Client: The surface my binder covers is a patch of loops and helices on 3-hydroxyacyl-CoA dehydrogenase from Agaricomycetes. The binder is a 92-residue minibinder.

Target sequence: MKVSDRTFVVSGGSSGLGLATVEDLLSQGAYISILDRSSPPTTISNNSHLKFFKTDITNLSQIESAVKQTVSWTRETKARLGGVINCAGVGTAEKMINVNGELHSLELWNFVLAVNLTGTFNLTRLVLKYLVKVEPEESVDGERGVVIFVSSAAAYEGQTGQTAYSASKGALRSMTLPMAREMARHAIRVVSIAPGPFDSSMTAHFSGRVRKSIENGIYPSRFGQPYEFARTVRWILDCPYVNGETFRLSGGGRLAAKL

Starting binder: MSDKLYTKKELGDLWARGPGFIDQFEYIYDMYVDPEEKPKLTIAQFVNMMAHAYGMSEEEQAILARFLESGEVTDELRALARALKFRGFPVH

Co-folded model of the target and the binder:
């Protein structure tokens, strides 16, 4: 699909992979609606192609308000709604039974699912309400738009302590194909990306030993860069035959278990 | 804050005395500390490491440091523990 003069909703767009995606799409002439708890960097916050909606992804009324305001904005800019890129998420770690014999917290389990799964589902569901009504492109394929989920390597090879996180990211992977099949009659594609290790504020402080250990199992022998994730998003948008799949973006890495 | 150096085990034992702190210590410690490079840490170094993992403010770091030095579980520490539990790590 065309990226320029289209509007994309990006959850988690104020930081990390979401921010890199926002920056790349803005450079291509897209309009971006950021849904995040935190404001985007001041380097982009005054861009006329950008709106920020402070949004807790677990709060349905905040999501609904942000989506409605985004749709109103598309009428002002004439940049039709083009899709949603679901970059919001939290990572947590908790064992099923800790060293003191205490069980995994139900509150943490519910929190991880509420952010990563239910919140993403709710945002997507509310965007689809409007996206199915967008006029198709005049291209041969006549696309209305694209939904992108962000899964994880943990959906395939989760580590100890990642049971809740892996469940949430596995669910996003699993719902991709059935949703793509339903949305096909609406000319909407649904695709997921499953990132492996990427440079971030968290990984910047990893020990050199841990970083080298991970890098030895991947090629290129380095962590992925946020711009490489953004390029993958743009490839998905640009390529109409990319549909209903989850793409691992991990340098071919498969993390070994630590027991 | 003391200049006393602590092993991984000693810091883990201090950390475990906090309300609901147990589960993430080893994961975070092993990601940020190379035992060949830094076999021991001060409380300040450990608090700074945890601050990077959780995105802690200076006030939150001070609360954690006072707990690790005194062993006293205050209402401020309990509030911090709840906040950290549901803050999670940034992903992506």
């Amino acid at each position: 699909m065309k990226v320029s003069d289209r509007t994309f909703v990006v959850s988690g767009g104020s930081s990390g992979l979401g921010l890199a995606t926002v920056e790349d799409l803005l450079s291509q002439g897209a309009y971006i609606s950021i849904l995040d708890r935190s404001s985007p960097p001041t380097t982009i916050s005054n861009n006329s192609h950008l709106k920020f909606f402070k949004t807790d992804i677990t709060n349905l009324s905040q999501i609904e308000s942000a989506v409605k305001q985004t749709v109103s904005w598309t009428r002002e800019t004439k940049a039709r709604l083009g899709g949603v890129i679901n970059c919001a998420g939290v990572g947590t770690a908790e064992k099923m039974i800790n060293v003191n014999g205490e069980l995994h917290s139900l509150e943490l389990w519910n929190f991880v699912l509420a952010v990563n799964l239910t919140g993403t589902f709710n945002l997507t569901r509310l965007v689809l309400k409007y996206l199915v009504k967008v006029e198709p492109e005049e291209s041969v394929d006549g696309e209305r738009g694209v939904v992108i989920f962000v899964s994880s390597a943990a959906a395939y090879e989760g580590q100890t302590g990642q049971t809740a996180y892996s469940a949430s990211k596995g669910a996003l992977r699993s719902m991709t194909l059935p949703m793509a099949r339903e949305m096909a009659r609406h000319a909407i594609r649904v695709v997921s990306i499953a990132p492996g290790p990427f440079d971030s504020s968290m990984t910047a402080h990893f020990s050199g030993r841990v970083r080298k250990s991970i890098e030895n199992g991947i090629y290129p022998s380095r962590f992925g860069q946020p711009y490489e994730f953004a390029r993958t998003v743009r490839w998905i948008l640009d390529c109409p035959y990319v549909n209903g799949e989850t793409f691992r973006l991990s340098g071919g890495g498969r993390l070994a278990a630590k027991l | 804050m003391s200049d006393k150096l602590y092993t991984k085990k000693e810091l883990g034992d201090l950390w475990a005395r906090g309300p609901g702190f147990i589960d993430q210590f080893e994961y975070i410690y092993d990601m940020y500390v190379d035992p060949e490079e830094k076999p021991k840490l001060t409380i300040a170094q450990f608090v700074n490491m945890m601050a990077h993992a959780y995105g802690m403010s200076e006030e939150e770091q001070a609360i954690l440091a006072r707990f690790l030095e005194s062993g006293e579980v205050t209402d401020e520490l309990r509030a911090l523990a709840r906040a950290l539990k549901f803050r999670g790590f940034p992903v992506h």

Consultant: Every structure and binding outcome I describe is computed, not measured.

Client: Is the binder predicted to be weaker or stronger with Asp30Asn, Arg87Glu and Phe89Leu?

Consultant: Weaker, so the starting design stays. Originally, the binder's loop residue Phe89 lies against target Gly91, Thr92 and Met202, with a backbone hydrogen bond to Gly91, while its Asp30 and Arg87 only graze the target. The candidate has no reliable placement. Leucine may cover less surface than the ring, but the changes can't be separated.

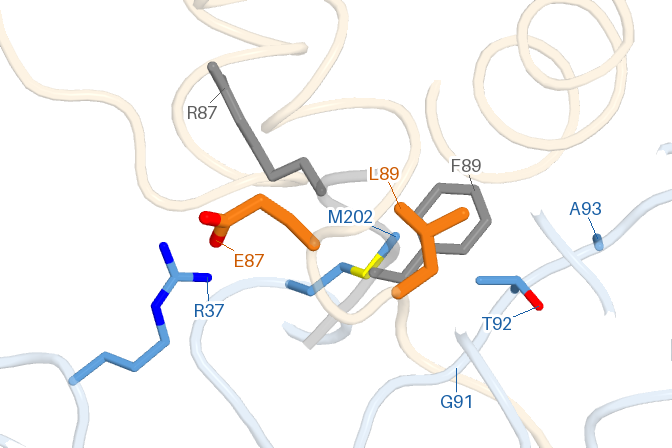
Phe89Leu and Arg87Glu near target Gly91, Thr92 and Met202, with old side chains gray, new ones orange and target residues blue. Throughout, dashed lines are the polar contacts of just the one model drawn; the text goes by what most predictions agree on, which may be fewer bonds.

Client: I need at least a match for the starting design. Does Gln24Glu with Met31Leu and Tyr32Phe clear that bar?

Consultant: Yes, it is predicted to surpass it by far and becomes the best design so far. All three sit in the binder's second helix. Glu24 keeps glutamine's hydrogen bond to the target's Ala93 backbone, adds a backbone-to-backbone bond there and reaches Thr92. Leu31 retains target Phe206 and Ser207 but lets go of Val210. Phe32 trades tyrosine's hydrogen bond to target Met202 for packing against it, still touching His205 and Phe206. That largely nonpolar patch plausibly suits a plain ring, though the credit belongs to the set.

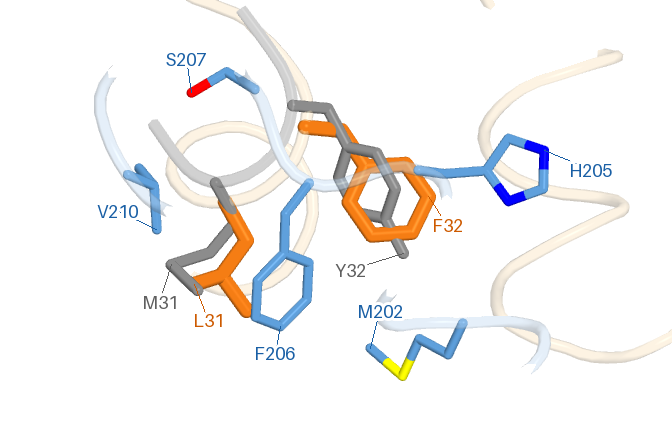
Tyr32Phe and Met31Leu beside target Met202, His205, Phe206 and Ser207.

Client: How would you classify the predicted effect of Phe32Gln, Asp34Val and Phe89Gln on affinity?

Consultant: Strongly reducing, with no dependable pose. Both binder rings that rest on target Met202 become polar amides, and valine cannot form the salt bridge that binder Asp34 makes with target Arg209. Any of these losses could matter.

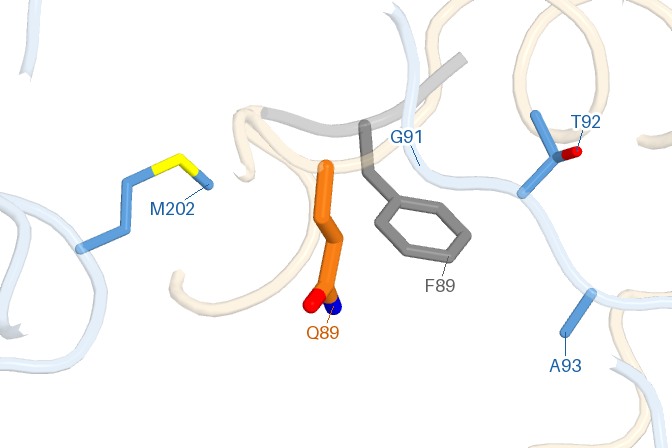
Phe89Gln near target Gly91, Thr92 and Met202.

Client: Weaker or stronger with Glu26Asp alone?

Consultant: Much weaker, by prediction. Neither acid holds a steady target contact from this spot in the second helix. Yet the pose shifts: binder Phe21 leaves target Ser105 and Leu108, and binder Ile22 leaves target Asn98. The contacts don't explain why shortening this side chain does that.

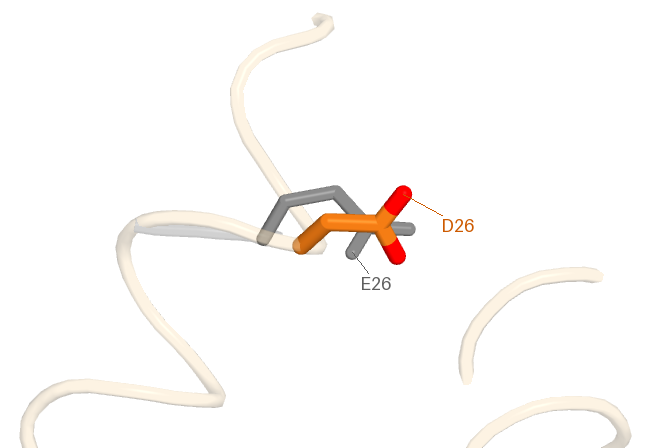
Glu26Asp, with the old binder overlaid on the new pose and no target residue close enough to draw.

Client: Does Ala16Gly at least match the best design so far?

Consultant: No, it is predicted to fall far short. Ala16, in the binder's first helix, has no lasting target contact, but the glycine version finds no convincing pose. Glycine's flexibility may loosen the helix.

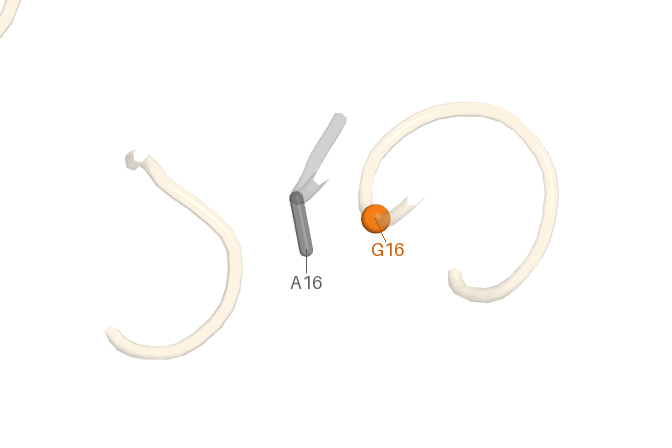
Ala16Gly, with no target residue near enough to show.

Client: Are Glu24Val, Asp30Leu and Phe89Tyr together expected to enhance affinity, reduce it or leave it alone?

Consultant: To reduce it sharply, and the placement is uncertain. Valine has no side-chain group to hydrogen-bond with target Ala93, leucine replaces an acid that just brushes target Val210, and tyrosine adds a hydroxyl to the ring beside target Met202. I can't single out a cause.

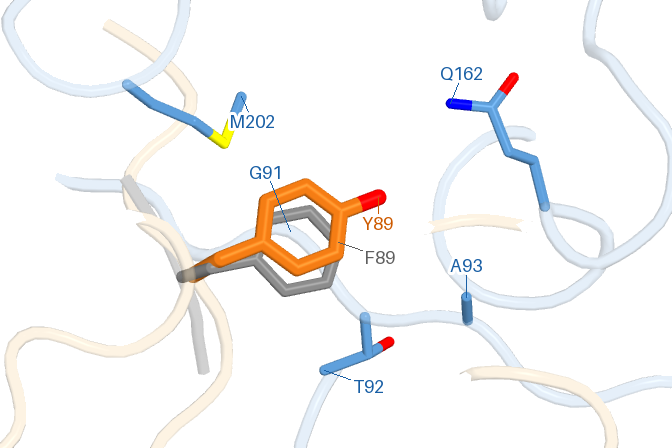
Phe89Tyr near target Gly91, Thr92, Gln162 and Met202.

Client: Which way does binding move with Glu24Trp?

Consultant: The prediction is far weaker. Glutamate fits against target Thr92 and Ala93 and hydrogen-bonds to the latter, whereas tryptophan only skims Ala93 and Glu94. Neighboring binder Asp23 also loses its bond to the backbone of target Lys95. I infer that the bulky ring keeps the helix from seating against this loop.

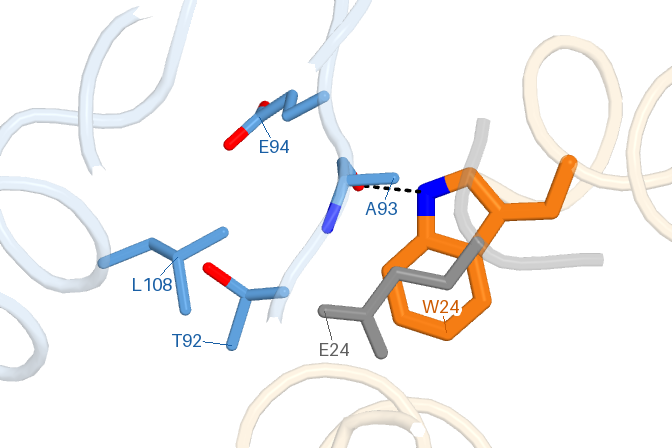
Glu24Trp beside target Thr92, Ala93 and Glu94.

Client: Does a candidate with Leu31Asn, Lys85Trp and Val91Met meet my bar?

Consultant: No, it is predicted to miss badly. Asn31 keeps leucine's partners. In the binder's fifth helix, Trp85 settles on target Glu107, Leu108 and Phe111, where lysine hardly reaches Leu108. Met91, in the binder's tail, keeps target Tyr165 and exchanges Val90 for Gly91. However, binder Glu24 loses its hydrogen bonds to target Ala93, and binder Asp34 stops packing on target Arg209. The new packing may come at the cost of fit elsewhere.

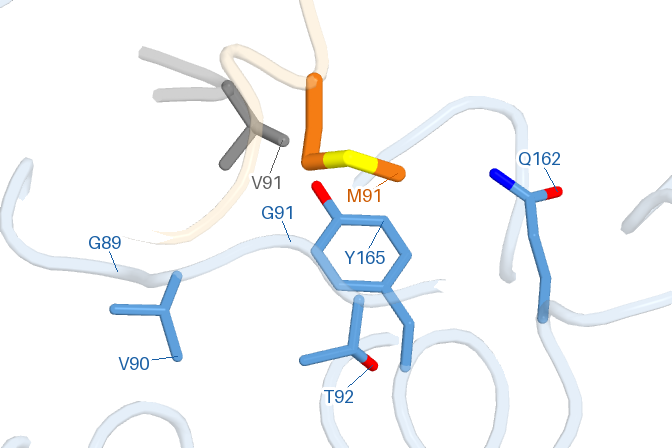
Val91Met among target Val90, Gly91 and Tyr165.

Client: How would you class Val33Leu?

Consultant: As strongly affinity-reducing in the prediction. Valine, in the loop after the second helix, grazes target Ser207, and leucine adds only a faint touch on Arg209. Meanwhile binder Phe21 loses its packing, and binder Glu24 its backbone-to-backbone bond with target Ala93. The local contacts don't account for so large a drop.

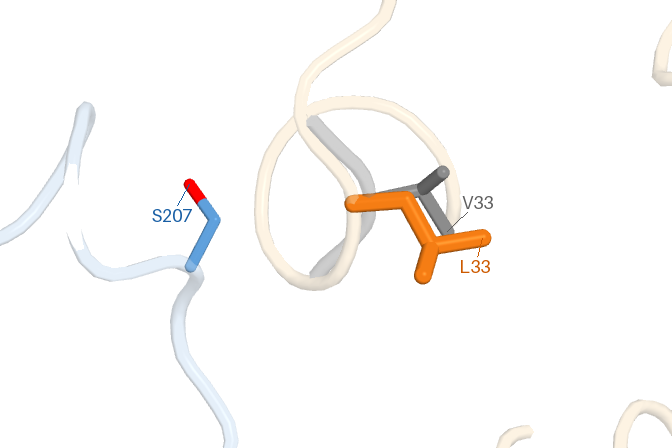
Val33Leu next to target Ser207.

Client: Stronger or weaker with Asp34Gln, His52Thr and Phe89Gln?

Consultant: Predicted to be much weaker, without a trustworthy pose. The changes remove the charge that pairs with target Arg209, the third-helix histidine that packs and hydrogen-bonds with target His205, and the ring over target Gly91. Their separate costs are unknown.

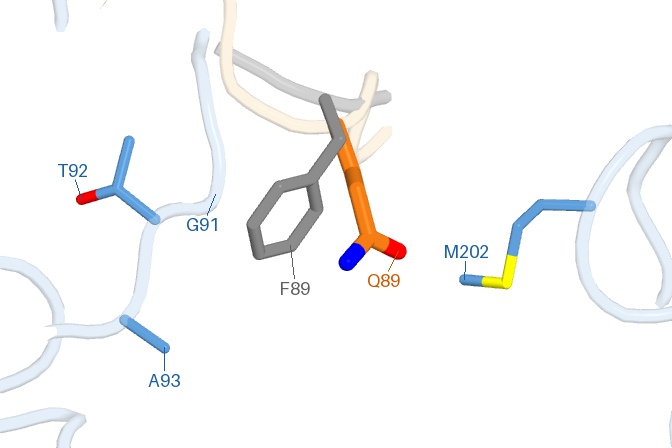
Phe89Gln with target Gly91, Thr92, Ala93 and Met202.

Client: Is Phe89Thr by itself at least as good as the best design so far?

Consultant: No, it is predicted to be far behind. Threonine keeps the backbone bond to target Gly91 and still touches Met202, but no longer packs on Gly91 or Thr92. Binder Lys85 gains a salt bridge to target Glu94, while binder Phe21 and Ile22 lose contacts. This isolates position 89, and suggests that its broad ring matters: glycine has no side chain, so a flat surface can lie close against it.

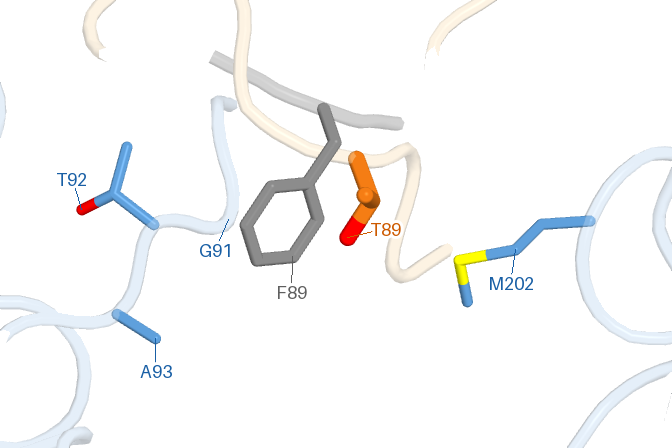
Phe89Thr facing target Gly91, Thr92 and Met202.

Client: What class do Glu24Gln, Arg82Trp and Phe89Met fall into?

Consultant: Heavily affinity-reducing, as modelled, with no settled pose. Glutamine restores the starting residue beside target Ala93, and binder Arg82, in the fifth helix, has no stable target contact to lose. Flexible methionine may be a poor substitute for the ring on target Gly91, though it isn't tested alone.

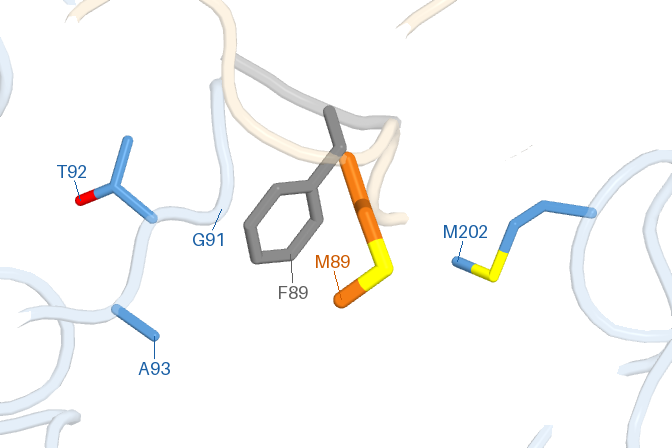
Phe89Met near target Gly91, Thr92 and Met202.

Client: Does Pro19Leu weaken or strengthen binding?

Consultant: It is predicted to strengthen it, giving a new best design so far. Neither residue steadily touches the target from the first helix. Leucine may suit the helical backbone better than proline, but the contacts offer no explanation. Binder Phe21 even leaves target Ser105 and Leu108, so that loss alone is unlikely to explain the earlier setbacks.

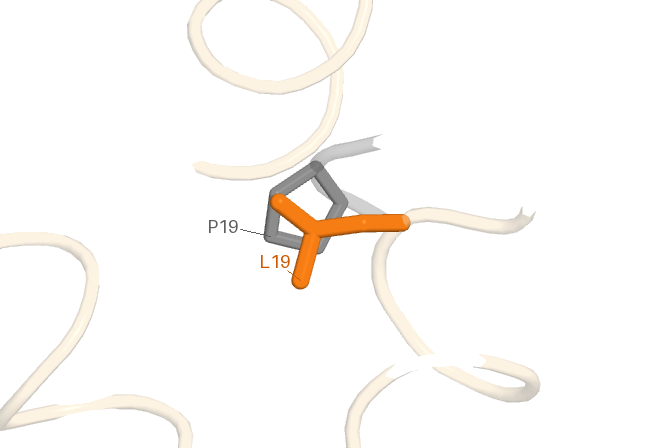
Pro19Leu, with no target residue within drawing range.

Client: The bar now includes Leu19. Does adding Asp23Asn, Asp34Glu and Phe86Tyr clear it?

Consultant: No, the prediction is far below it, and no clear pose emerges. Binder Asp23 rests on target Glu94 and Lys95, bonding to the Lys95 backbone, and asparagine removes its charge. Glutamate lengthens the acid paired with target Arg209. Tyrosine puts a hydroxyl on the ring lying against target Glu107, Leu108 and Phe111. Each change looks conservative, yet together they seem to upset the fit.

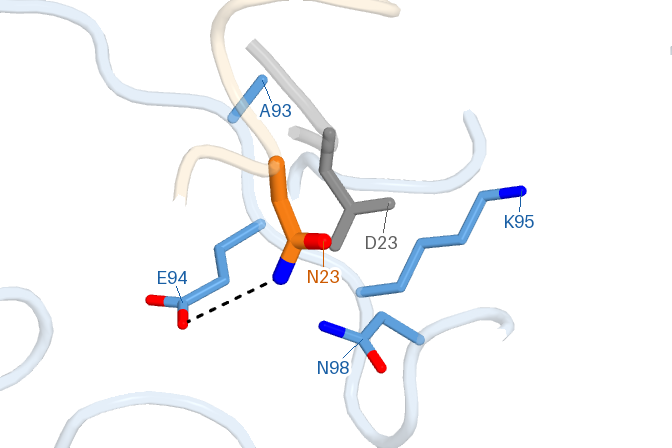
Asp23Asn beside target Glu94, Lys95 and Asn98.

Client: Enhancing, reducing or neutral: Glu24Thr with Leu31Phe and Asp34Glu?

Consultant: Greatly reducing, according to the prediction. Thr24 keeps a hydrogen bond to target Ala93 but loses the packing and the backbone-to-backbone bond. Phe31 adds target Val210 to leucine's partners. Glu34 bonds to the backbone of target Gly208 and Arg209 instead of forming the salt bridge. Keeping the charge apparently doesn't guarantee the pairing, though any of these changes may contribute.

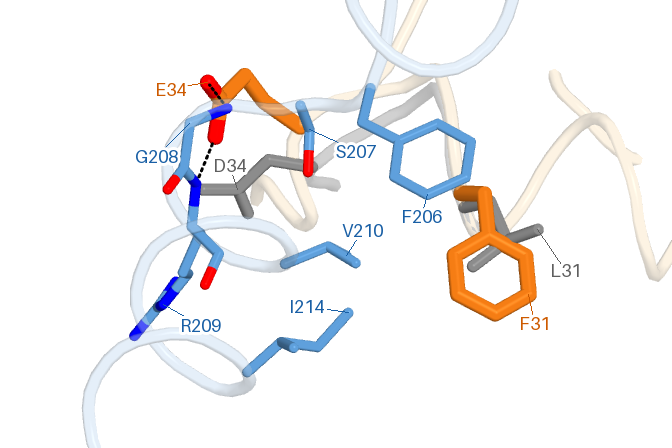
Leu31Phe and Asp34Glu near target Phe206, Gly208, Arg209 and Val210.

Client: Weaker or stronger with Pro35Ala, Phe86Gln and His92Met?

Consultant: Weaker, as computed. Ala35 loses proline's light touch on target Arg209. Gln86 only brushes target Arg37 and Phe111, giving up the ring's packing. The binder's terminal His92 lies against target Cys87 and Val150, hydrogen-bonding to Lys169 and the Cys87 backbone, whereas methionine moves to Thr203 and Phe206. Both the lost ring and the lost polar bonds are plausible causes.

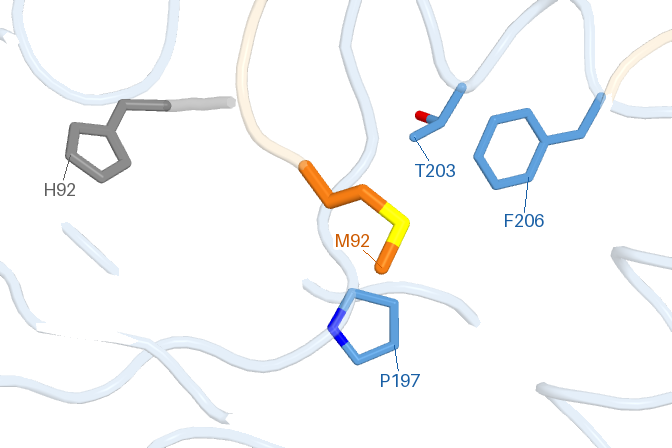
His92Met near target Pro197, Thr203 and Phe206, with the old binder overlaid on the new pose.

Client: Do Glu26Asp, Ala44Glu and Lys85Arg together hold up against the best design so far?

Consultant: Yes, they are predicted to surpass it, and all are kept. Binder Lys85 only skims target Ser105, Leu108 and Phe111, while arginine forms a salt bridge with Glu94. Binder positions 26 and 44, the latter in the third helix, make no steady target contact, and binder Glu24 slips off target Thr92. The bridge is a plausible reason, but it isn't isolated. Glu26Asp fares badly alone in an earlier background, so its effect may depend on context.

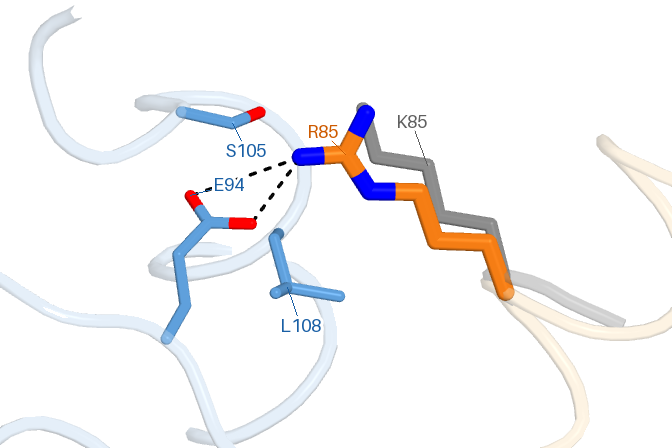
Lys85Arg with target Glu94, Ser105 and Leu108.

Client: Which design is best overall?

Consultant: That one, carrying Pro19Leu, Gln24Glu, Glu26Asp, Met31Leu, Tyr32Phe, Ala44Glu and Lys85Arg. It is predicted to bind far better than the start, with a confidently modelled interface.

Final binder: MSDKLYTKKELGDLWARGLGFIDEFDYIYDLFVDPEEKPKLTIEQFVNMMAHAYGMSEEEQAILARFLESGEVTDELRALARALRFRGFPVH

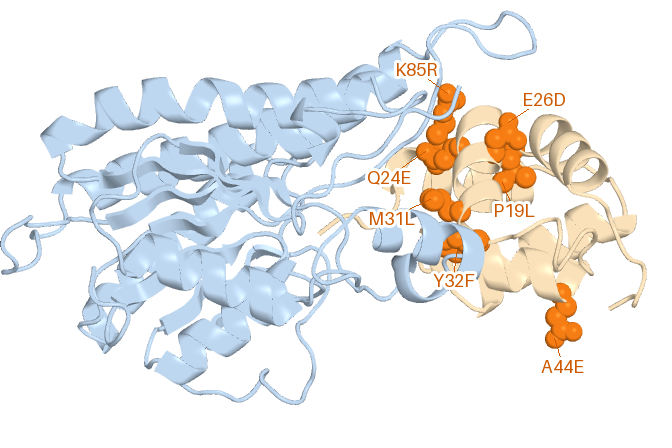
The whole final complex, with the target pale blue, the binder pale orange and side chains that differ from the start as orange spheres.

Client: So what does this target want from a binder?

Consultant: The predictions favor phenylalanine at binder position 89, covering target Gly91, Thr92 and Met202, and glutamate at 24, hydrogen-bonded to target Ala93. Single changes support both. With evidence only from combined changes, they favor binder Leu31 and Phe32 on the patch around target Phe206, and binder Phe86 against target Leu108 and Phe111.

The favored polar pairings, again not isolated, put binder Asp23 with the backbone of target Lys95, binder Asp34 with target Arg209, and binder His52 and His92 with target His205 and Lys169 respectively. Binder Arg82 and Arg85 meet the target's acidic Glu107 and Glu94.

Away from the interface, the predictions prefer leucine to proline at binder position 19. They argue against glycine at 16, tryptophan at 24, leucine at 33 and a small polar residue at 89, and against adding bulk that comes at the expense of the hydrogen bonds to target Ala93.